# Side-chain swaps in a minibinder against a BrnT family toxin

The target is a bacterial toxin of the BrnT family, possibly a single domain of the full protein.

Target sequence: MDFEWDNDKQESNLQKHGVDFLDAVRIFSNPVLEWVDNRKDYGEKRIMTIGYDDENYFIVVSTWRGKNRRVISAWKAGTDEKEKYHQYFS

Starting minibinder, 88 residues: MKYSYVEVLEIQLRAALRRMDPARPIYRVGRELEFLRARTDDPATKASAARLIEIAKSGLREFKKKYPKKYKKGIAEGKAIEARHARQ

The site spans the target's first strand (Asp2 to Trp5), a helix carrying Leu22, Arg26, Phe28 and Ser29, the loop that follows, and an acidic stretch from Asp53 to Glu55. All structures and effects described here come from a prediction model, so real binding may differ. Each mutant is made from and compared with the running best, initially the starting design.

## Met1Tyr + Arg84Gly

Q: What happens when Met1Tyr + Arg84Gly alters both ends of the binder?

A: The mutant is predicted to bind worse. Binder Met1 pairs its backbone with target Trp5 and rests against Asn7, while binder Arg84 only grazes the target. The mutant cannot be placed reliably, and neither swap can be singled out.

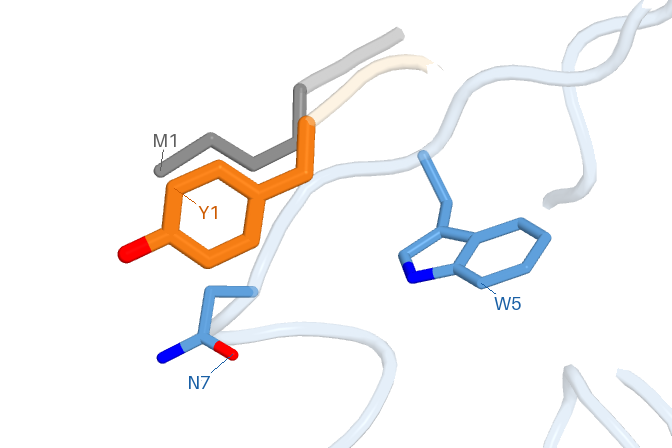
Met1Tyr near target Trp5 and Asn7, with the old side chain gray, the new one orange and target residues blue. Dashes in these pictures mark polar contacts in a single prediction; the text follows the consensus of the predictions, so the two can differ.

## Tyr3Ser + Ser4Glu

Q: How does the binder's first strand take Tyr3Ser + Ser4Glu?

A: The pair is expected to reduce affinity. Binder Tyr3 pairs with the backbone of target Phe3 and lies against Trp5; binder Ser4 brushes target Asp2. Losing the ring or bringing two acids together could be responsible, but the new binding geometry is uncertain.

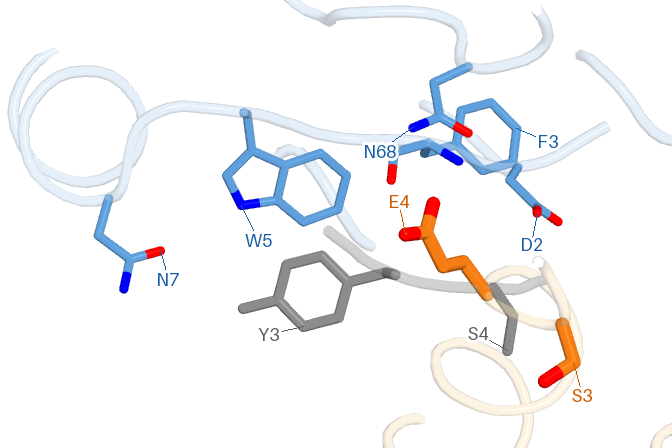
Tyr3Ser + Ser4Glu, overlaid on the earlier pose, near target Asp2, Phe3 and Trp5.

## Ser4Ile + Arg87Leu

Q: What comes of adding hydrophobic side chains with Ser4Ile + Arg87Leu?

A: This is predicted to be damaging. Binder Arg87 hydrogen-bonds to the backbone of target Ser29, which a leucine side chain cannot do. With no dependable model of the complex, isoleucine near target Asp2 remains another possible cause.

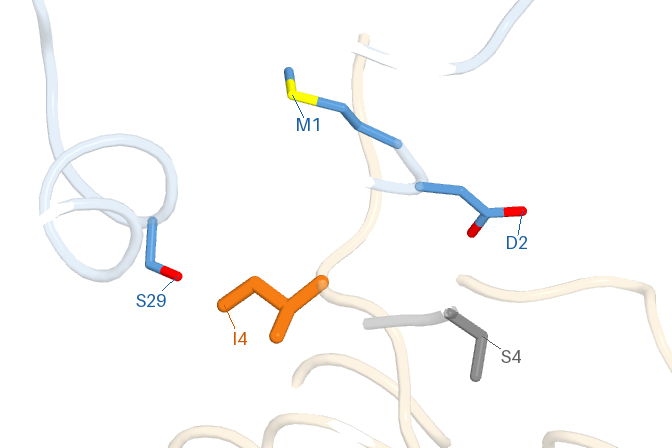
Ser4Ile, overlaid on the earlier pose, near target Met1, Asp2 and Ser29.

## Met1Gln

Q: Does the polar swap Met1Gln matter?

A: It is predicted to be harmless. Glutamine keeps the backbone bond to target Trp5 and the contact with Asn7, although binder Arg28 loses its salt bridge to target Asp53. The starting design remains the running best.

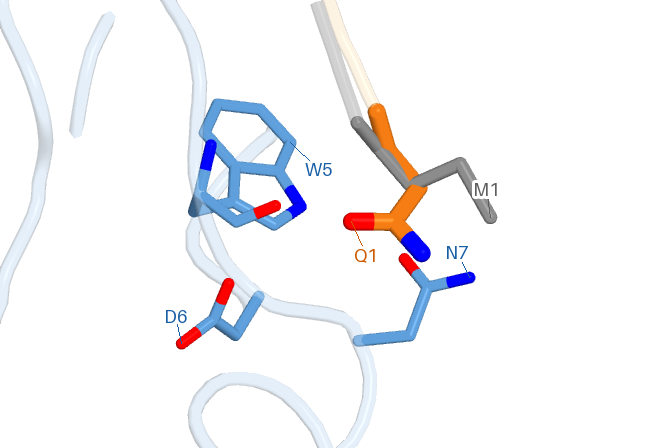
Met1Gln beside target Trp5, Asp6 and Asn7.

## Met1Gln + Ile81Arg

Q: And the combination Met1Gln + Ile81Arg?

A: It is predicted to diminish binding. Since Met1Gln alone changes little, suspicion falls on Ile81Arg. Binder Ile81 leans on target Asp54, so arginine might seem a natural partner, but no trustworthy arrangement emerges to explain the setback.

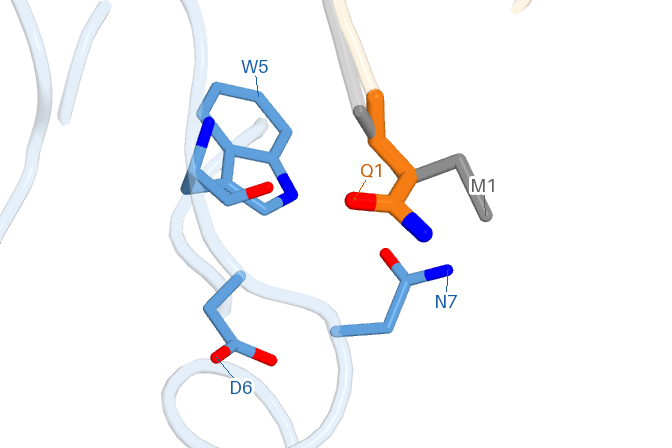
The Met1Gln swap of this pair, with target Trp5, Asp6 and Asn7.

## Ile81Asn

Q: How does an uncharged replacement, Ile81Asn, fare?

A: The swap is predicted to be tolerated, with some doubt because the mutant's placement is unresolved. Whether asparagine keeps isoleucine's contact with target Asp54 is unknown.

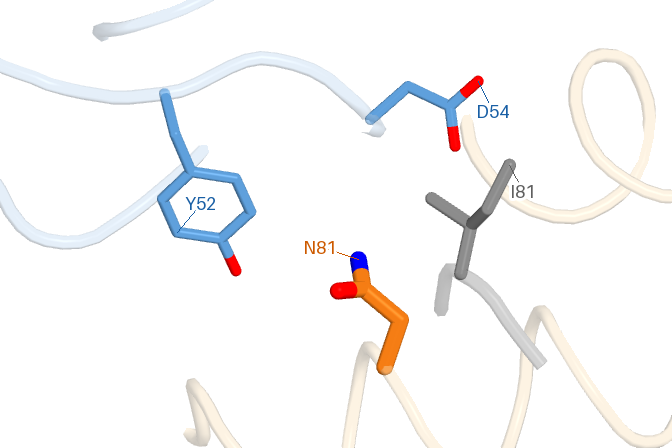
Ile81Asn near target Tyr52 and Asp54.

## Met1Lys + His85Leu

Q: What does Met1Lys + His85Leu do?

A: Expected affinity hardly moves. Lysine retains the backbone bond to target Trp5 but leaves Asn7. Leucine touches target Pro31, whereas histidine lay against Asn30 and Tyr52. Binder Tyr3 gains contact with target Leu22, perhaps offsetting the loss of binder Arg28's salt bridges.

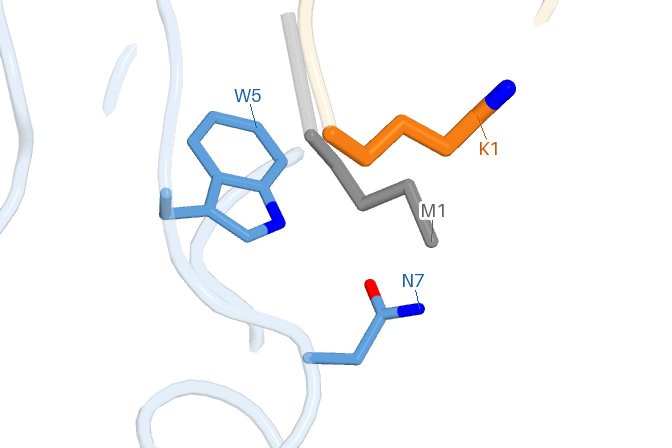
Met1Lys beside target Trp5 and Asn7.

## Tyr5Leu

Q: What follows from Tyr5Leu, at the start of the binder's first helix?

A: It is expected to enhance affinity and becomes the running best. Tyrosine touches target Phe3 and hydrogen-bonds to Ser29. Leucine nestles against target Phe3, Phe28 and Ser29, and its backbone bonds to that of target Met1. A compact nonpolar side chain seems to suit this aromatic patch. Elsewhere, binder Glu32 gains a salt bridge to target Arg26.

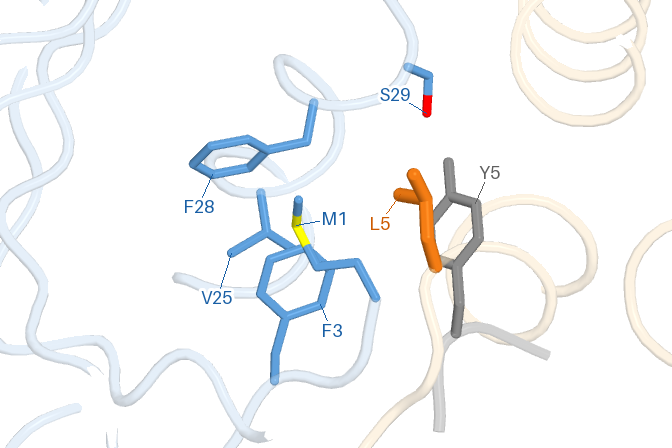
Tyr5Leu among target Met1, Phe3, Phe28 and Ser29.

## Phe35Val + Ile81Met

Q: With Leu5 in place, how does the binder respond to Phe35Val + Ile81Met?

A: Predicted binding stays about level. In the second helix, valine gives up phenylalanine's contacts with target Ser29, Asn30 and Pro31. Methionine only skims target Asp54, where isoleucine met both Asp54 and Glu55. Neither set of contacts appears essential.

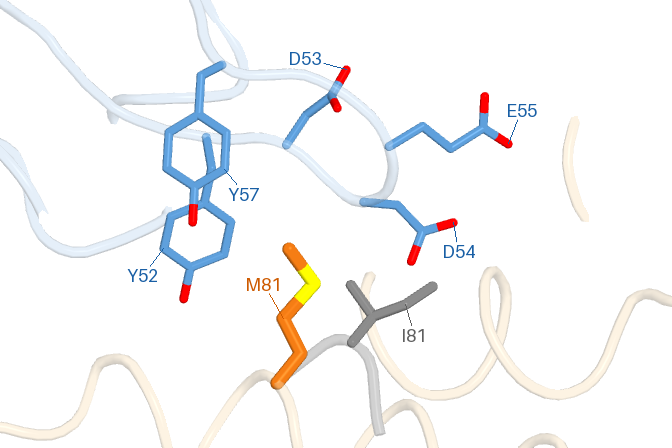
Ile81Met near target Tyr52, Asp54 and Glu55.

## Glu32Gln

Q: What if Glu32Gln removes a charge from the second helix?

A: The change is predicted to be tolerated. Glutamate's salt bridge to target Arg26 and hydrogen bond to Asn30 disappear, but glutamine stays against target Ser29 and bonds to Asp53. One polar interaction may stand in for another.

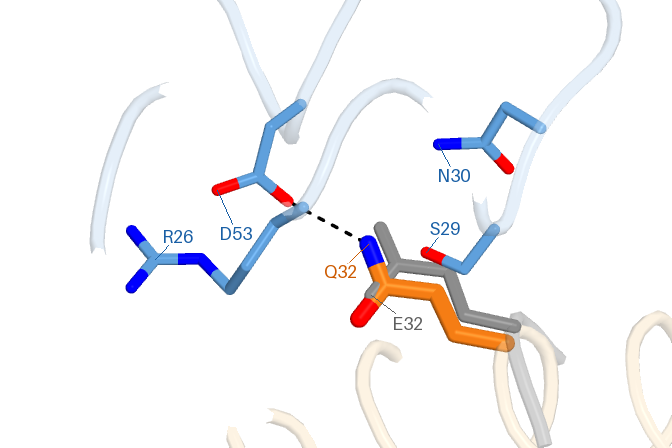
Glu32Gln among target Arg26, Ser29, Asn30 and Asp53.

## Phe35Ser

Q: What is the effect of trading a ring for a hydroxyl in Phe35Ser?

A: It is predicted to be harmless. Packing along target Ser29 to Pro31 gives way to a hydrogen bond with the Ser29 backbone, apparently an even exchange.

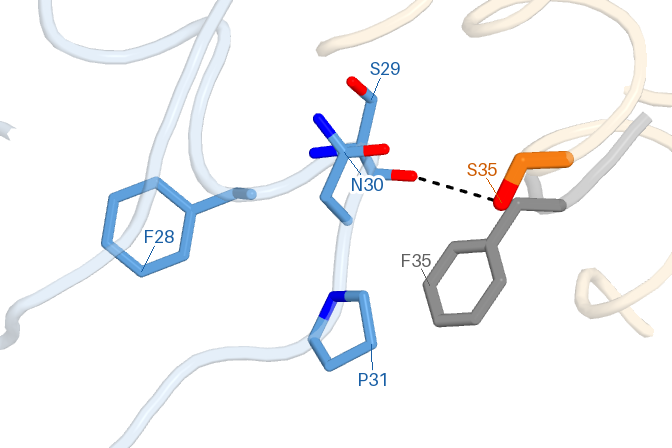
Phe35Ser beside target Ser29, Asn30 and Pro31.

## Met1Phe + Ile81Tyr

Q: Do the aromatic swaps Met1Phe + Ile81Tyr make a difference?

A: The mutant is predicted to bind about as well as the running best. Phenylalanine adds packing against target Trp5, and tyrosine spreads over target Tyr52 to Asp54, bonding to the Asp53 backbone. However, binder Arg24 and Arg28 lose salt bridges to the acidic stretch, which may cancel any gain.

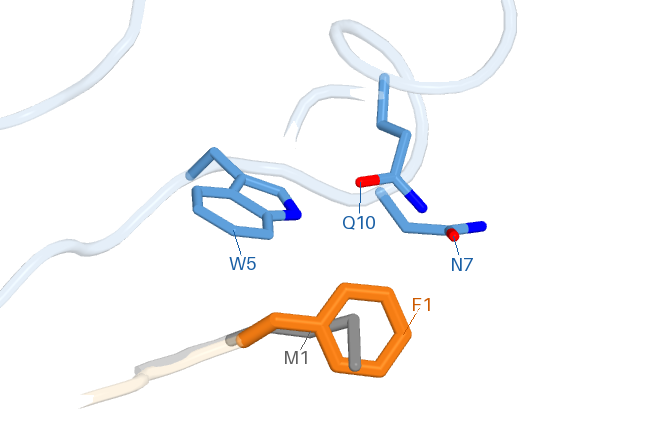
Met1Phe near target Trp5, Asn7 and Gln10.

## Met1Arg

Q: How about a positive side chain through Met1Arg?

A: No appreciable change in affinity is expected. The contact with target Asn7 goes, while the bond to Trp5 persists, as suits an interaction made by the backbone. The running best still carries only Tyr5Leu.

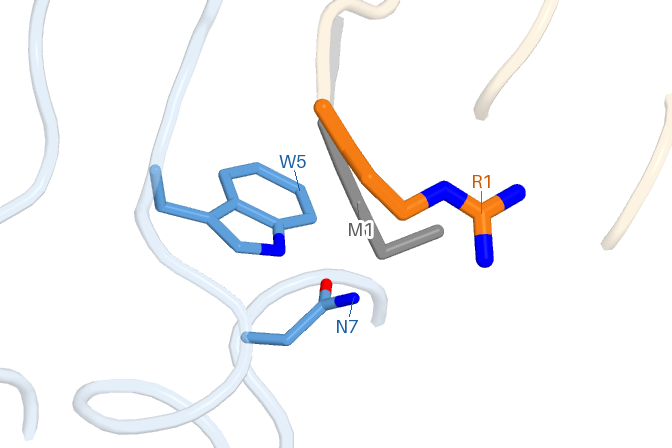
Met1Arg beside target Trp5 and Asn7.

## Glu32Leu

Q: Where does the nonpolar swap Glu32Leu lead?

A: It is predicted to be severely damaging. Leucine can reproduce neither glutamate's bonds to target Arg26 and Asn30 nor glutamine's bond to target Asp53. No reliable complex emerges, but the comparison suggests that this position needs hydrogen bonding more than charge.

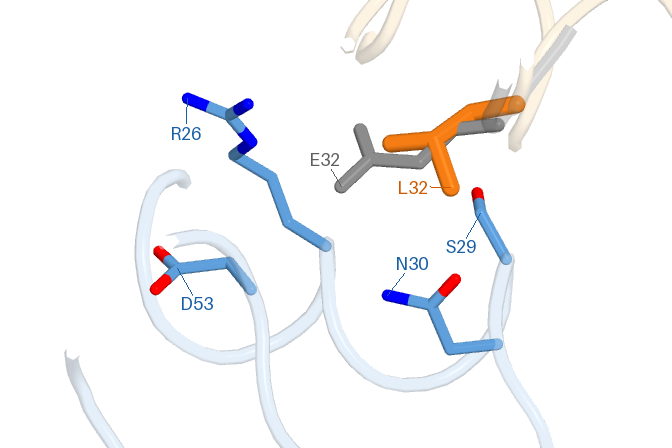
Glu32Leu among target Arg26, Ser29, Asn30 and Asp53.

## Gln12His

Q: What does Gln12His do in the first helix?

A: This swap is predicted to boost binding and is carried forward. Glutamine hydrogen-bonds to target Asp23 and touches Arg26. Histidine lies against both and bonds to the backbone of target Leu22, a residue that binder Ile11 now contacts too. A flat polar ring may combine packing and hydrogen bonding more effectively.

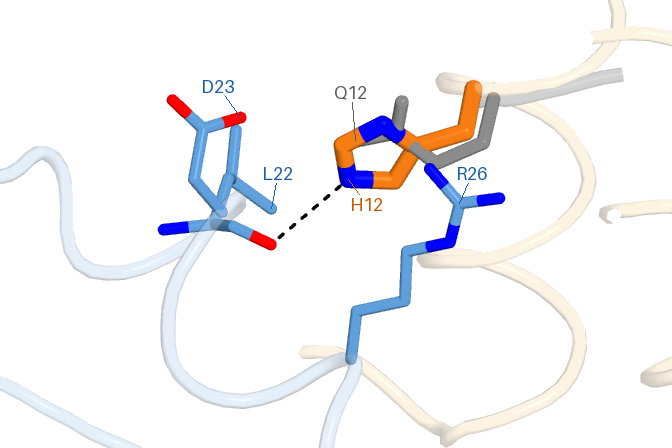
Gln12His against target Leu22, Asp23 and Arg26.

## Leu9Val + Arg28Thr

Q: What results from shortening side chains with Leu9Val + Arg28Thr?

A: The pair is predicted to be advantageous and joins the running best. Valine largely withdraws from leucine's contact with target Ser29, and threonine forfeits arginine's salt bridge to target Asp54, so the local contacts do not explain the gain. Shifts nearby may contribute: binder Val8 reaches target Arg26, and binder His12 moves its hydrogen bond to target Asp23. Neither swap can be credited alone.

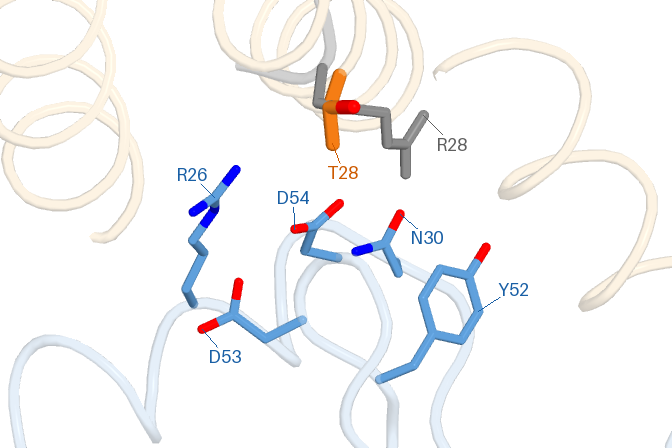
Arg28Thr near target Arg26, Asp53 and Asp54.

## Leu5Met + His12Trp

Q: How does the first helix take Leu5Met + His12Trp?

A: Together they are expected to reduce affinity. Methionine stays on target Phe3 and Phe28 but loses Ser29. Tryptophan covers target Asp23 and Arg26 without histidine's hydrogen bond or its contact with Leu22. Either could be the poorer fit.

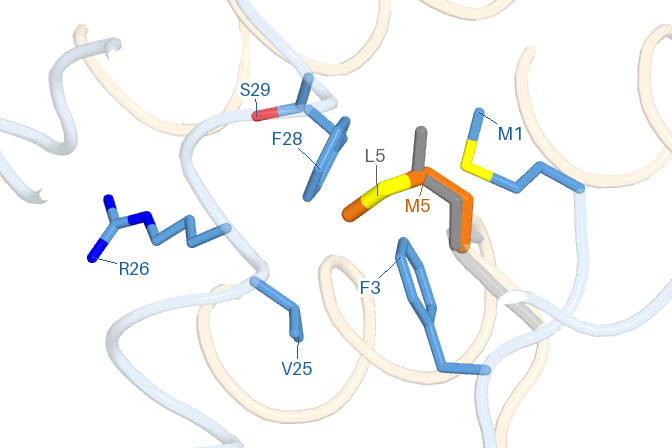
Leu5Met among target Phe3, Phe28 and Ser29.

## Leu5Lys

Q: What happens when Leu5Lys introduces a charge?

A: The mutant is predicted to bind far worse. Lysine still lies against target Phe3 and Phe28, even bonding to the Phe28 backbone, but the backbone pairing with target Met1 is lost. Burying a charge among aromatic rings probably costs more than the new bond returns.

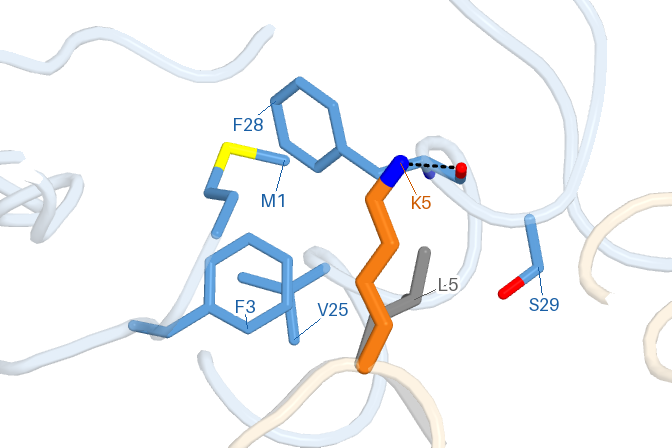
Leu5Lys among target Met1, Phe3 and Phe28.

## Val9Leu + Phe35Tyr

Q: What comes of Val9Leu + Phe35Tyr?

A: The combination is predicted to be helpful and is kept. The restored leucine regains its contact with target Ser29, and tyrosine covers target Ser29 to Pro31 just as phenylalanine does. Binder His12 also gains hydrogen bonds to target Arg26 and the Leu22 backbone. The benefit cannot be divided between the swaps.

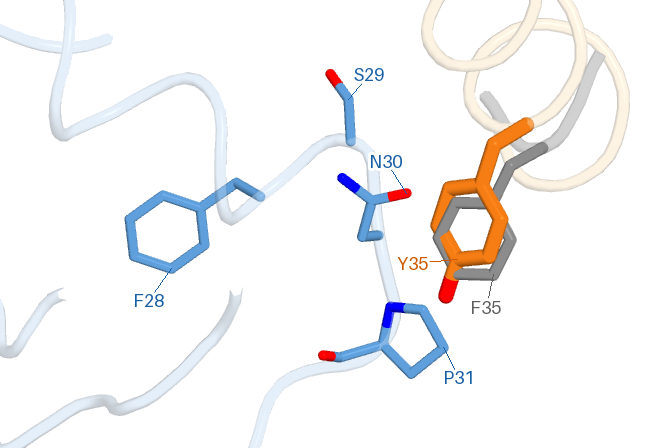
Phe35Tyr beside target Ser29, Asn30 and Pro31.

## The overall best and what this target favors

The best design carries Tyr5Leu + Gln12His + Arg28Thr + Phe35Tyr. It is predicted to bind far better than the start, with a confidently modelled interface.

Final sequence: MKYSLVEVLEIHLRAALRRMDPARPIYTVGRELEYLRARTDDPATKASAARLIEIAKSGLREFKKKYPKKYKKGIAEGKAIEARHARQ

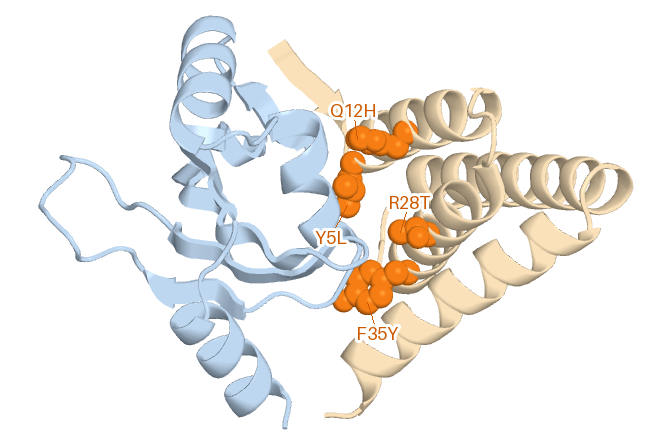
The final complex, with the target pale blue, the binder pale orange and side chains that differ from the start as orange spheres.

The predictions favor a binder whose first strand pairs with the backbone of target Phe3 and Trp5. Binder position 1 accepts varied side chains, while Tyr3 seems worth keeping. In the first helix, they favor leucine at position 5 against target Phe3 and Phe28, and histidine at 12 to pack and hydrogen-bond around target Leu22 to Arg26.

In the binder's second helix, position 32 appears to need a polar side chain such as glutamate or glutamine. Threonine at 28 and tyrosine at 35 are supported only as members of pairs, and 35 also tolerates smaller residues. Near the target's acidic stretch, binder position 81 accepts several uncharged side chains.

Above all, the predictions argue against lysine at binder position 5 and leucine at 32. Arginine at 81 also looks unfavorable, a reminder that an acidic surface does not automatically reward positive charge.